# Designing a nanobody against a DUF2267 domain-containing protein

The target is a DUF2267 domain-containing protein from Candidatus Liptonbacteria.

Target sequence: MNGTSSRGDFAAQFDKALKNAFAKAGLSEADKELALRNLERALILNFCGRAHDLLSPEAQRQLEEKDLKTLDEAMKFLASALPQNKLREVFAAAVGEVMGDFIEKAGM

Starting nanobody, numbered sequentially along the chain: QVQLQESGGGLVQAGGSLRLSCVASGRIYDDDLMVWFRQAPGKERKFVAAILLEYPFYAESVKGRFTISRDNAKNTVHLQMNSLKPEDTAVYYCHSLKSETGADYWGKGTQVTVSS

Folding the sequences together gives this model.
């Protein structure tokens, strides 16, 4: 809902917040970019992996055929294939697992 | 310019609970990254928990025991700490990373001491 996100969608807000955190970590620009790509890939894989068995057989087949390269693409696909409550639960679990590890390892 | 003030620390016996609060002097938005860190004597500051939008994240050592929450109407972030262990003894710091500007702000910390 736009009212709960006064400054844009989740994916854009998440990316911006992480870039700012990396600026504080003292990484080179190349290392920041690589870390962000690895994090986004980990989120996509975890999110889609958790969602897979909840999908219809047709949606499972479509997911297996797609090359989802961004979190936005993954969100758009899964939003079309899952009820909103399940989508939010699955994403929250993916974020919790992947982001906790990432922030801890980044020395934040 | 934002100032952060932690409260709710103290002395508690192992197995007990504490609830920390962090009050900001300015507005907190959902897209601001709000973080709790802790620093034990002689050790590096370590991540404890964070919240971005409605999604909390936790260090492995506190999962299932600690819960972070945010009340933007009150410009406050909370850390509910249950099943406390002596290893949780530290100064707990609130940290805000503003999405709009990239500016970060730190509180002065609140001491948590868990006795065996």
């Amino acid at each position: 809902m736009n009212g709960t996100s006064s400054r844009g969608d989740f994916a854009a807000q998440f990316d911006k917040a992480l870039k700012n955190a990396f600026a504080k970590a003292g990484l080179s620009e190349a290392d920041k970019e690589l870390a962000l790509r690895n994090l986004e890939r980990a989120l996509i894989l975890n999110f889609c992996g958790r969602a897979h068995d909840l999908l219809s057989p047709e949606a499972q087949r479509q997911l297996e055929e797609k090359d989802l390269k961004t979190l936005d693409e993954a969100m758009k696909f899964l939003a079309s294939a899952l009820p909103q409550n399940k989508l939010r639960e699955v994403f929250a679990a993916a974020v919790g697992e992947v982001m906790g590890d990432f922030i801890e390892k980044a020395g934040m | 310019q934002v100032q952060l003030q932690e409260s709710g620390g103290g002395l508690v016996q192992a197995g007990g609970s504490l609830r920390l609060s962090c009050v900001a002097s300015g507005r907190i938005y959902d897209d601001d990254l709000m973080v709790w860190f802790r620093q034990a004597p002689g050790k590096e500051r370590k991540f404890v928990a964070a919240i971005l939008l409605e999604y909390p994240f936790y260090a492995e050592s506190v999962k299932g025991r600690f819960t972070i929450s945010r009340d933007n109407a009150k410009n406050t972030v909370h850390l509910q700490m249950n099943s406390l262990k002596p290893e949780d003894t530290a100064v707990y710091y609130c940290h805000s990373l503003k999405s709009e500007t990239g500016a970060d702000y730190w509180g002065k910390g609140t001491q948590v001491t868990v006795s065996s």

All structures and binding outcomes here are computational predictions, and none comes from an assay.

## Design 1

The binder receives D30P and Y55W. D30 in CDR1 has no steady target contact, while Y55 in CDR2 rests against target F10, F91, A92 and V95. Per the model, binding moves downward relative to the running best, here the starting nanobody. The variant has no reliable placement. Tryptophan may crowd this hydrophobic patch, or proline may distort CDR1.

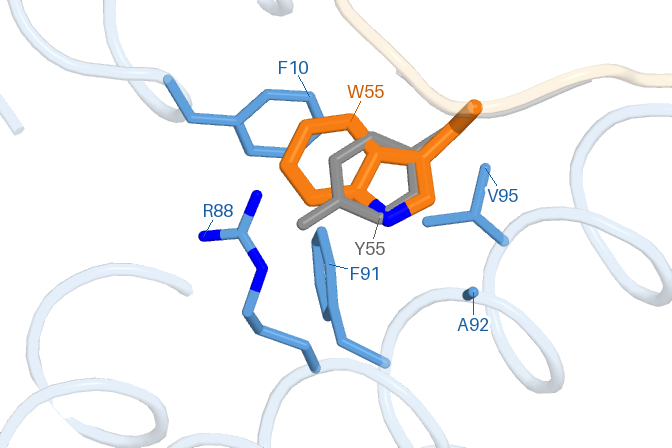
Y55W, overlaid on the earlier pose near target F10, F91, A92 and V95, with the old side chain gray, the new one orange and target residues blue. Only one of the repeated predictions is pictured each time, with dashes for its possible hydrogen bonds; the description keeps to bonds found in a majority of the models.

## Design 2

The edits are L52Y and S99N. L52 touches target F14 and A17, and S99 in CDR3 makes a backbone hydrogen bond to target K16. The variant is expected to fall short of the running best. Its position is uncertain; tyrosine may be too bulky at 52, but neither edit is tested alone.

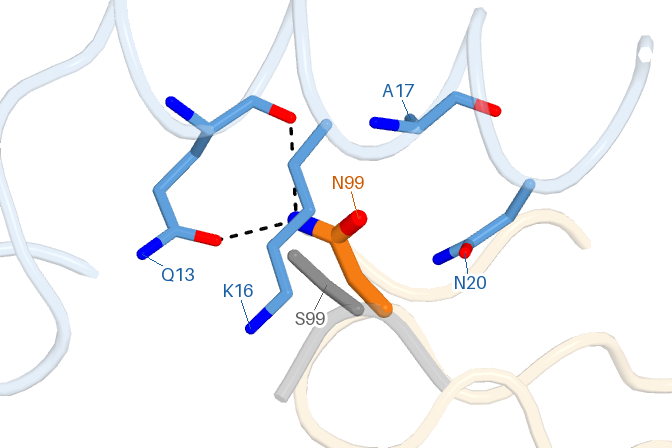
S99N near target Q13, K16, A17 and N20.

## Design 3

E100W replaces another CDR3 residue with a backbone hydrogen bond to target K16. Once it is made, the binder is predicted to grip more loosely than the running best. No dependable pose emerges. A backbone bond need not depend on the side chain, so added bulk or lost charge may be responsible.

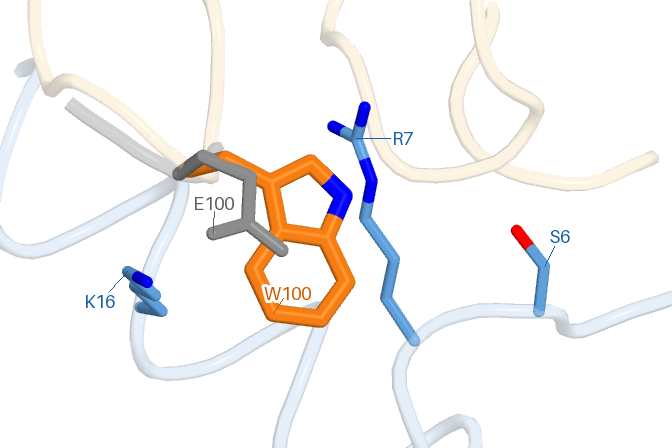
E100W, overlaid on the earlier pose near target S6, R7 and K16.

## Design 4

L53V shortens a CDR2 side chain lying against target F10. The model's output is impaired binding. The complex is poorly defined, perhaps because valine lacks leucine's reach.

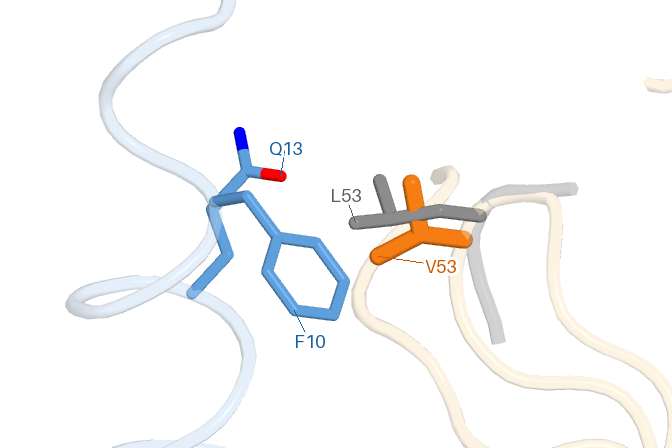
L53V near target F10 and Q13.

## Design 5

Y55K and L97E introduce charges. Y55 covers target F10, F91, A92 and V95, and L97 in CDR3 meets target N20 and A21. Predicted binding worsens. No convincing arrangement is found, plausibly because burying charge against largely nonpolar surfaces is costly. The starting nanobody remains the running best.

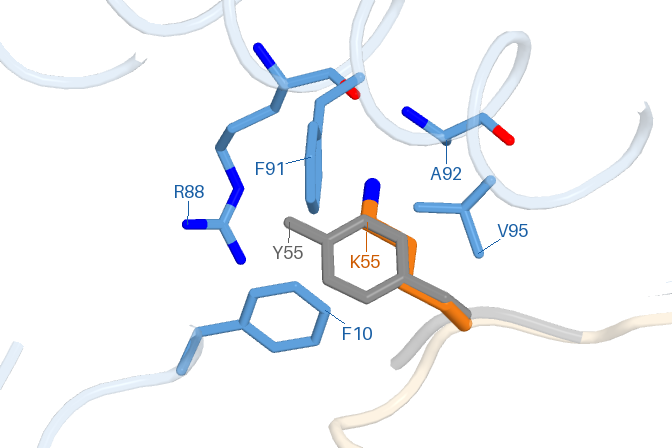
Y55K, overlaid on the earlier pose near target F10, F91, A92 and V95.

## Design 6

L33M and Y58F alter peripheral residues: L33 in CDR1 grazes target A17, and Y58 in CDR2 grazes target G100. Per the model, binding moves upward, and both edits carry forward. M33 now brushes target M108, while F58 stays at the fringe of target G100. Such light contacts do not explain the gain.

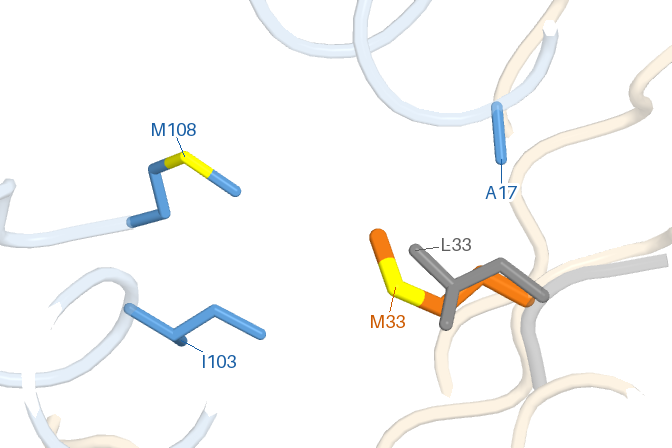
L33M near target A17, I103 and M108.

## Design 7

F57W enlarges a CDR2 ring lying on target G96, M99, G100 and I103. The variant is expected to roughly equal the running best, so F57 stays. W57 keeps target M99 and I103 but trades the glycines for F14 and V95, and binder M33 settles against target A17. The site apparently accommodates a larger ring without benefit.

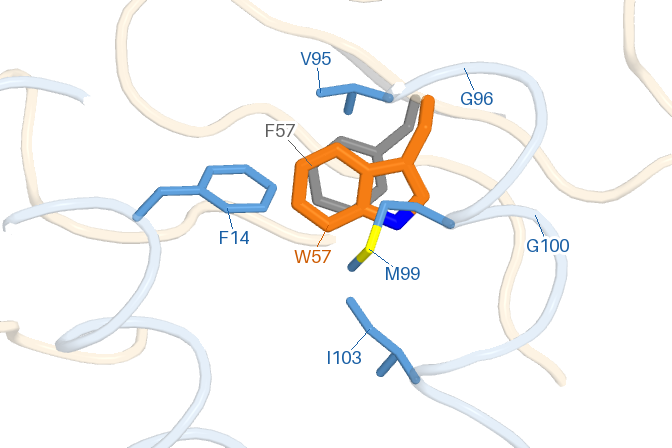
F57W near target F14, V95, M99 and I103.

## Design 8

G102W and D104N both fall in CDR3. G102 skims target N20 and K24, while D104 forms a salt bridge with that lysine. Once these edits are made, the binder is predicted to grip far more loosely than the running best. The pose becomes unreliable. Losing the charge pair, forcing bulk into a glycine position, or both could be responsible.

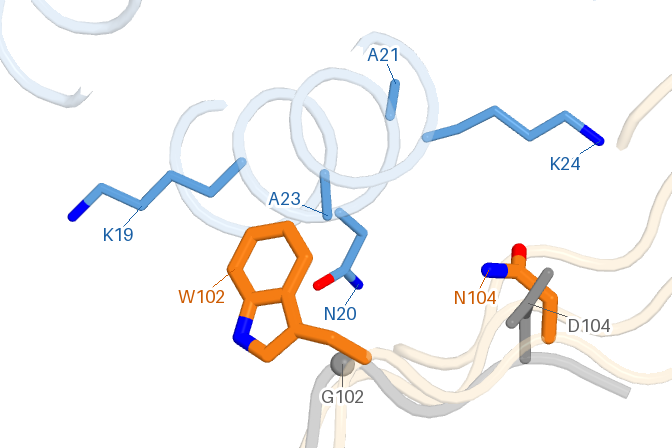
G102W and D104N near target N20, A21 and K24.

## Design 9

Y55F removes the hydroxyl from the ring contacting target F10, F91, A92 and V95. The model's output is greatly improved binding, making this the running best. F55 keeps those partners and adds target F14 and R88. Binder F57 reaches target V95, and framework K63 hydrogen-bonds to the backbone of target G96. Without a polar group to bury, the ring probably seats better among the target's phenylalanines.

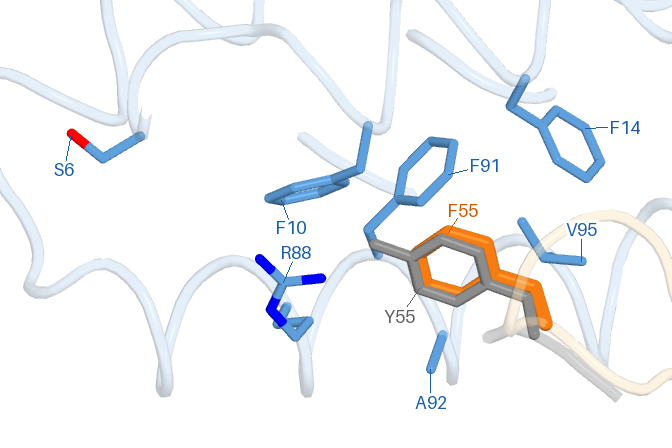
Y55F near target F10, F14, R88, F91, A92 and V95.

## Design 10

The edits are E54Q and T101D. E54 in CDR2 forms a salt bridge with target R88, and T101 in CDR3 brushes target K24. Predicted binding worsens sharply. Neither new residue holds a steady contact. CDR3 gains backbone hydrogen bonds to target N20 and K24, but binder F55 loses target F14 and the K63 bond disappears. The missing salt bridge is a likely, though unisolated, cause.

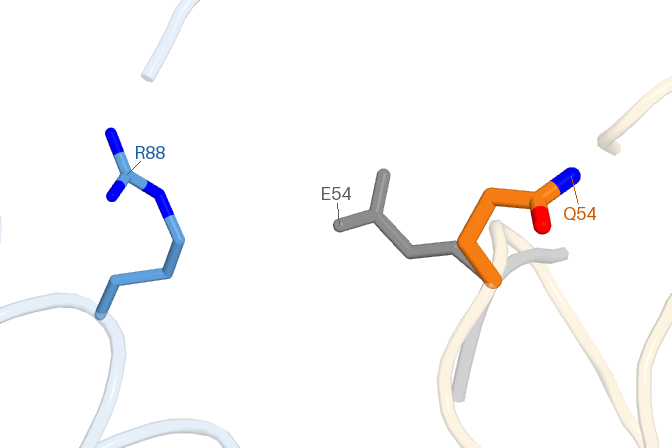
E54Q near target R88.

## Design 11

F55L accompanies T101Y. F55 touches target F10, F14, R88, F91, A92 and V95, whereas T101 only skims target K24. Per the model, binding moves steeply downward. L55 keeps the hydrophobic partners but loses target R88, binder E54 loses its salt bridge, and Y101 finds no steady partner. A ring at 55 may help support the neighboring charge pair, although T101Y could also contribute.

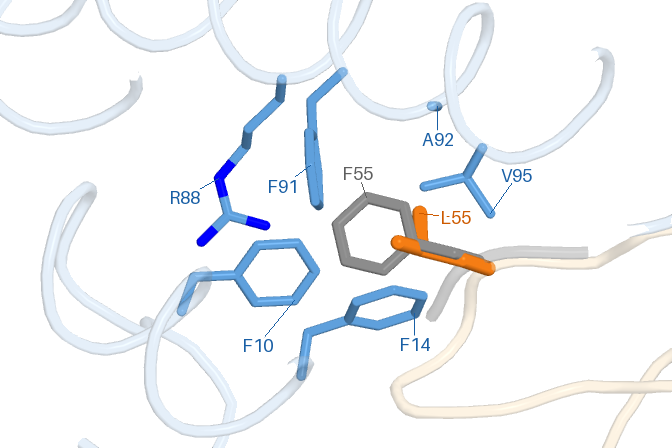
F55L near target F10, F14, R88, F91, A92 and V95.

## Design 12

L53Q places an amide where leucine now contacts target Q13 and F14. The variant is expected to fall short of the running best. Q53 touches target F10 and hydrogen-bonds to target Q13, which binder D31 also meets, but residues 53 and 55 both lose target F14. The hydrogen bond apparently cannot repay the lost nonpolar packing.

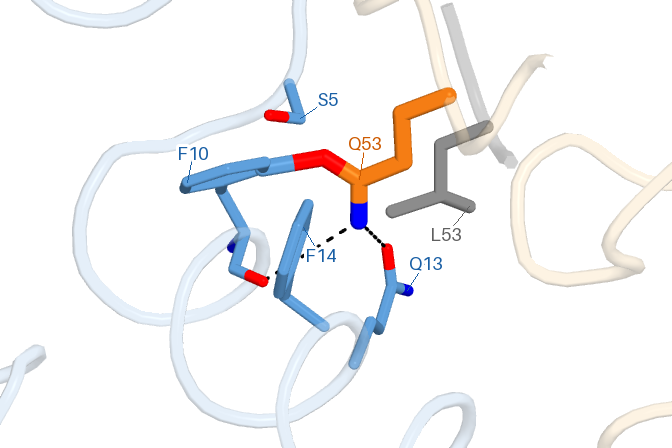
L53Q near target F10, Q13 and F14.

## Design 13

The edits are L97F and S99N. L97 rests on target A21, and S99 lies loosely beside target A17, N20 and A21. Once both are made, the binder is predicted to grip more tightly, and it becomes the running best. F97 spans target A21 and M108, while N99 contacts target A17 and hydrogen-bonds to N20. Either edit could help. S99N also appears in design 2, so that loss may reflect L52Y or the different background.

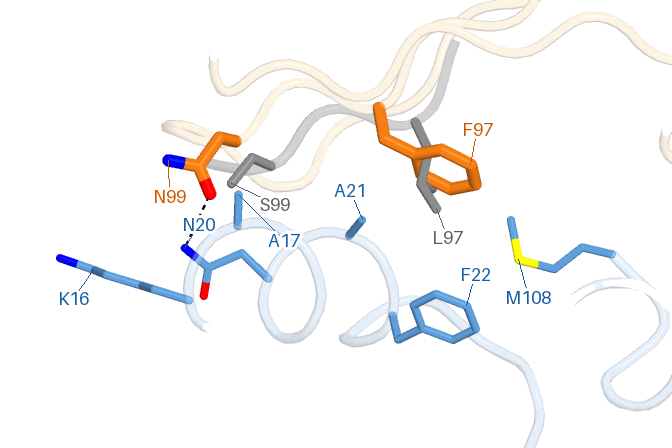
L97F and S99N near target A17, N20, A21 and M108.

## Design 14

F55Y and F57L change two CDR2 rings. F55 contacts target F10, F14, F91, A92 and V95; F57 contacts target F14, V95, M99 and I103. The model's output is severely impaired binding. No trustworthy pose remains. Restoring the hydroxyl reverses the favorable edit of design 9, and losing the ring at 57 may compound the damage.

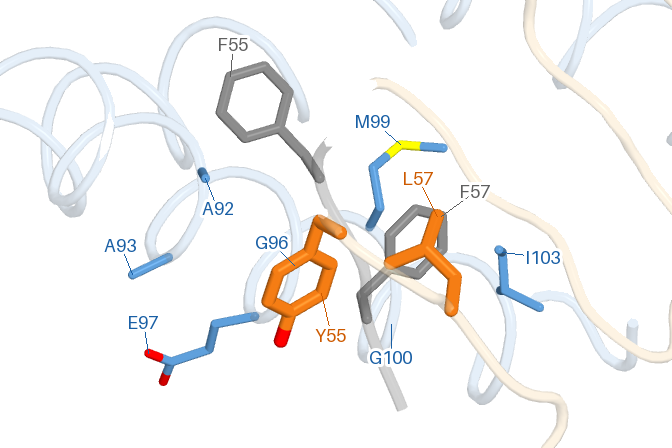
F55Y and F57L near target A92, G96, M99, G100 and I103.

## Design 15

F58I and G102P alter residues that only graze target G100 and K24, respectively. Predicted binding worsens. Both light contacts persist, but binder N99 loses target A17 and its hydrogen bond to N20. Proline may reshape CDR3, though an effect of F58I cannot be excluded.

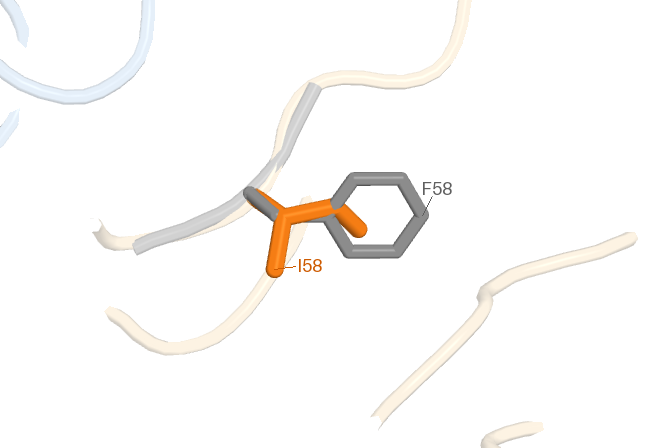
F58I, with no target residue close enough to be drawn.

## Design 16

E54W and F55V replace the salt-bridge partner of target R88 and the ring against target F10, F14, F91, A92 and V95. Per the model, binding moves far downward. W54 meets target F10, R88 and F91 and hydrogen-bonds to the R88 backbone, while V55 loses target F10 and F14. Binder L53 and F57 also shed contacts. The tryptophan seemingly cannot make up for the combined loss of charge pair and ring.

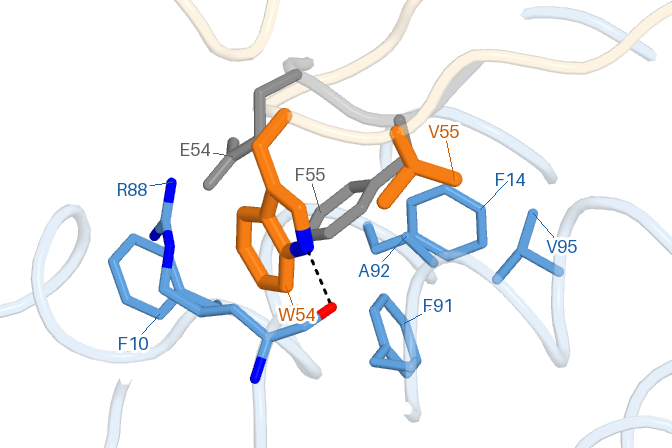
E54W and F55V near target F10, F14, R88 and F91.

## Design 17

F57I replaces the ring touching target F14, V95, M99 and I103. The variant is expected to fall far short of the running best. I57 retains all but target F14; binder L52 loses target L18, and the K63 bond to target G96 disappears. Since tryptophan is tolerated, this position probably needs aromatic breadth as well as hydrophobicity.

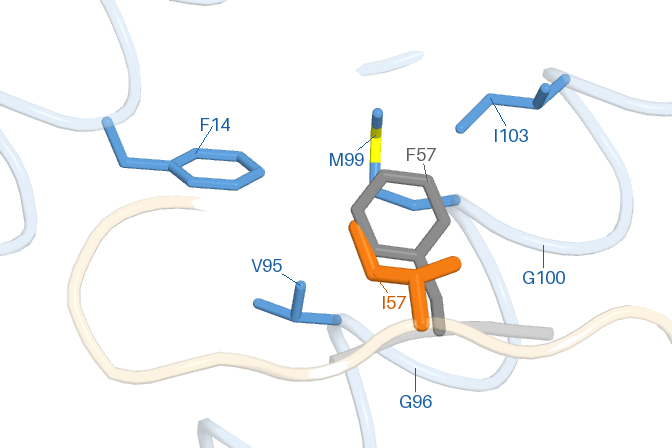
F57I near target F14, V95, M99 and I103.

## What the target wants from a binder

The best overall is design 13, which carries L33M, Y55F, Y58F, L97F and S99N. It is predicted to bind far better than the starting nanobody, with a confidently modelled interface.

Final sequence: QVQLQESGGGLVQAGGSLRLSCVASGRIYDDDMMVWFRQAPGKERKFVAAILLEFPFFAESVKGRFTISRDNAKNTVHLQMNSLKPEDTAVYYCHSFKNETGADYWGKGTQVTVSS

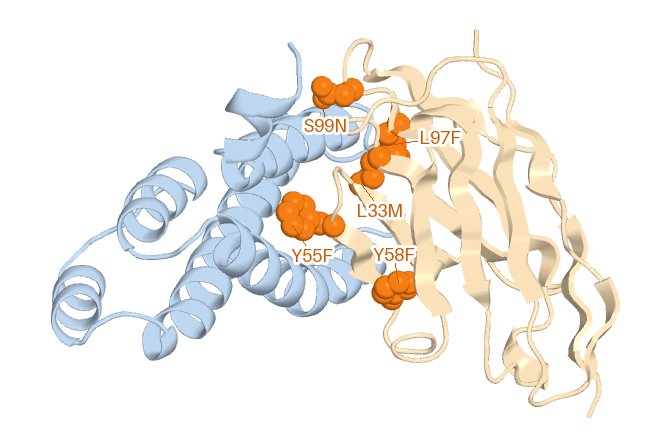
The final complex, with the target pale blue, the binder pale orange and side chains that differ from the start as orange spheres.

The predictions favor a CDR2 that covers the target's hydrophobic helical face. Binder position 55 prefers phenylalanine against target F10, F14, F91, A92 and V95, and position 57 needs an aromatic ring against target F14, V95, M99 and I103. Leucines suit binder positions 52 and 53 beside target F14, and glutamate at 54 pairs with target R88.

In CDR3, the favored combination is F97, reaching target A21 and M108, with N99, hydrogen-bonding to target N20. Framework F37 and F47 add packing against target M108 and I103, though neither is varied here.

The predictions argue against a hydroxyl at binder position 55, a non-aromatic side chain at 57, and valine or glutamine at 53. Paired edits also suggest caution about charge or smaller side chains at 55, removing the acids at 54 or 104, and replacing G102. Throughout, new polar contacts appear to be a poor trade when they cost packing on target F14.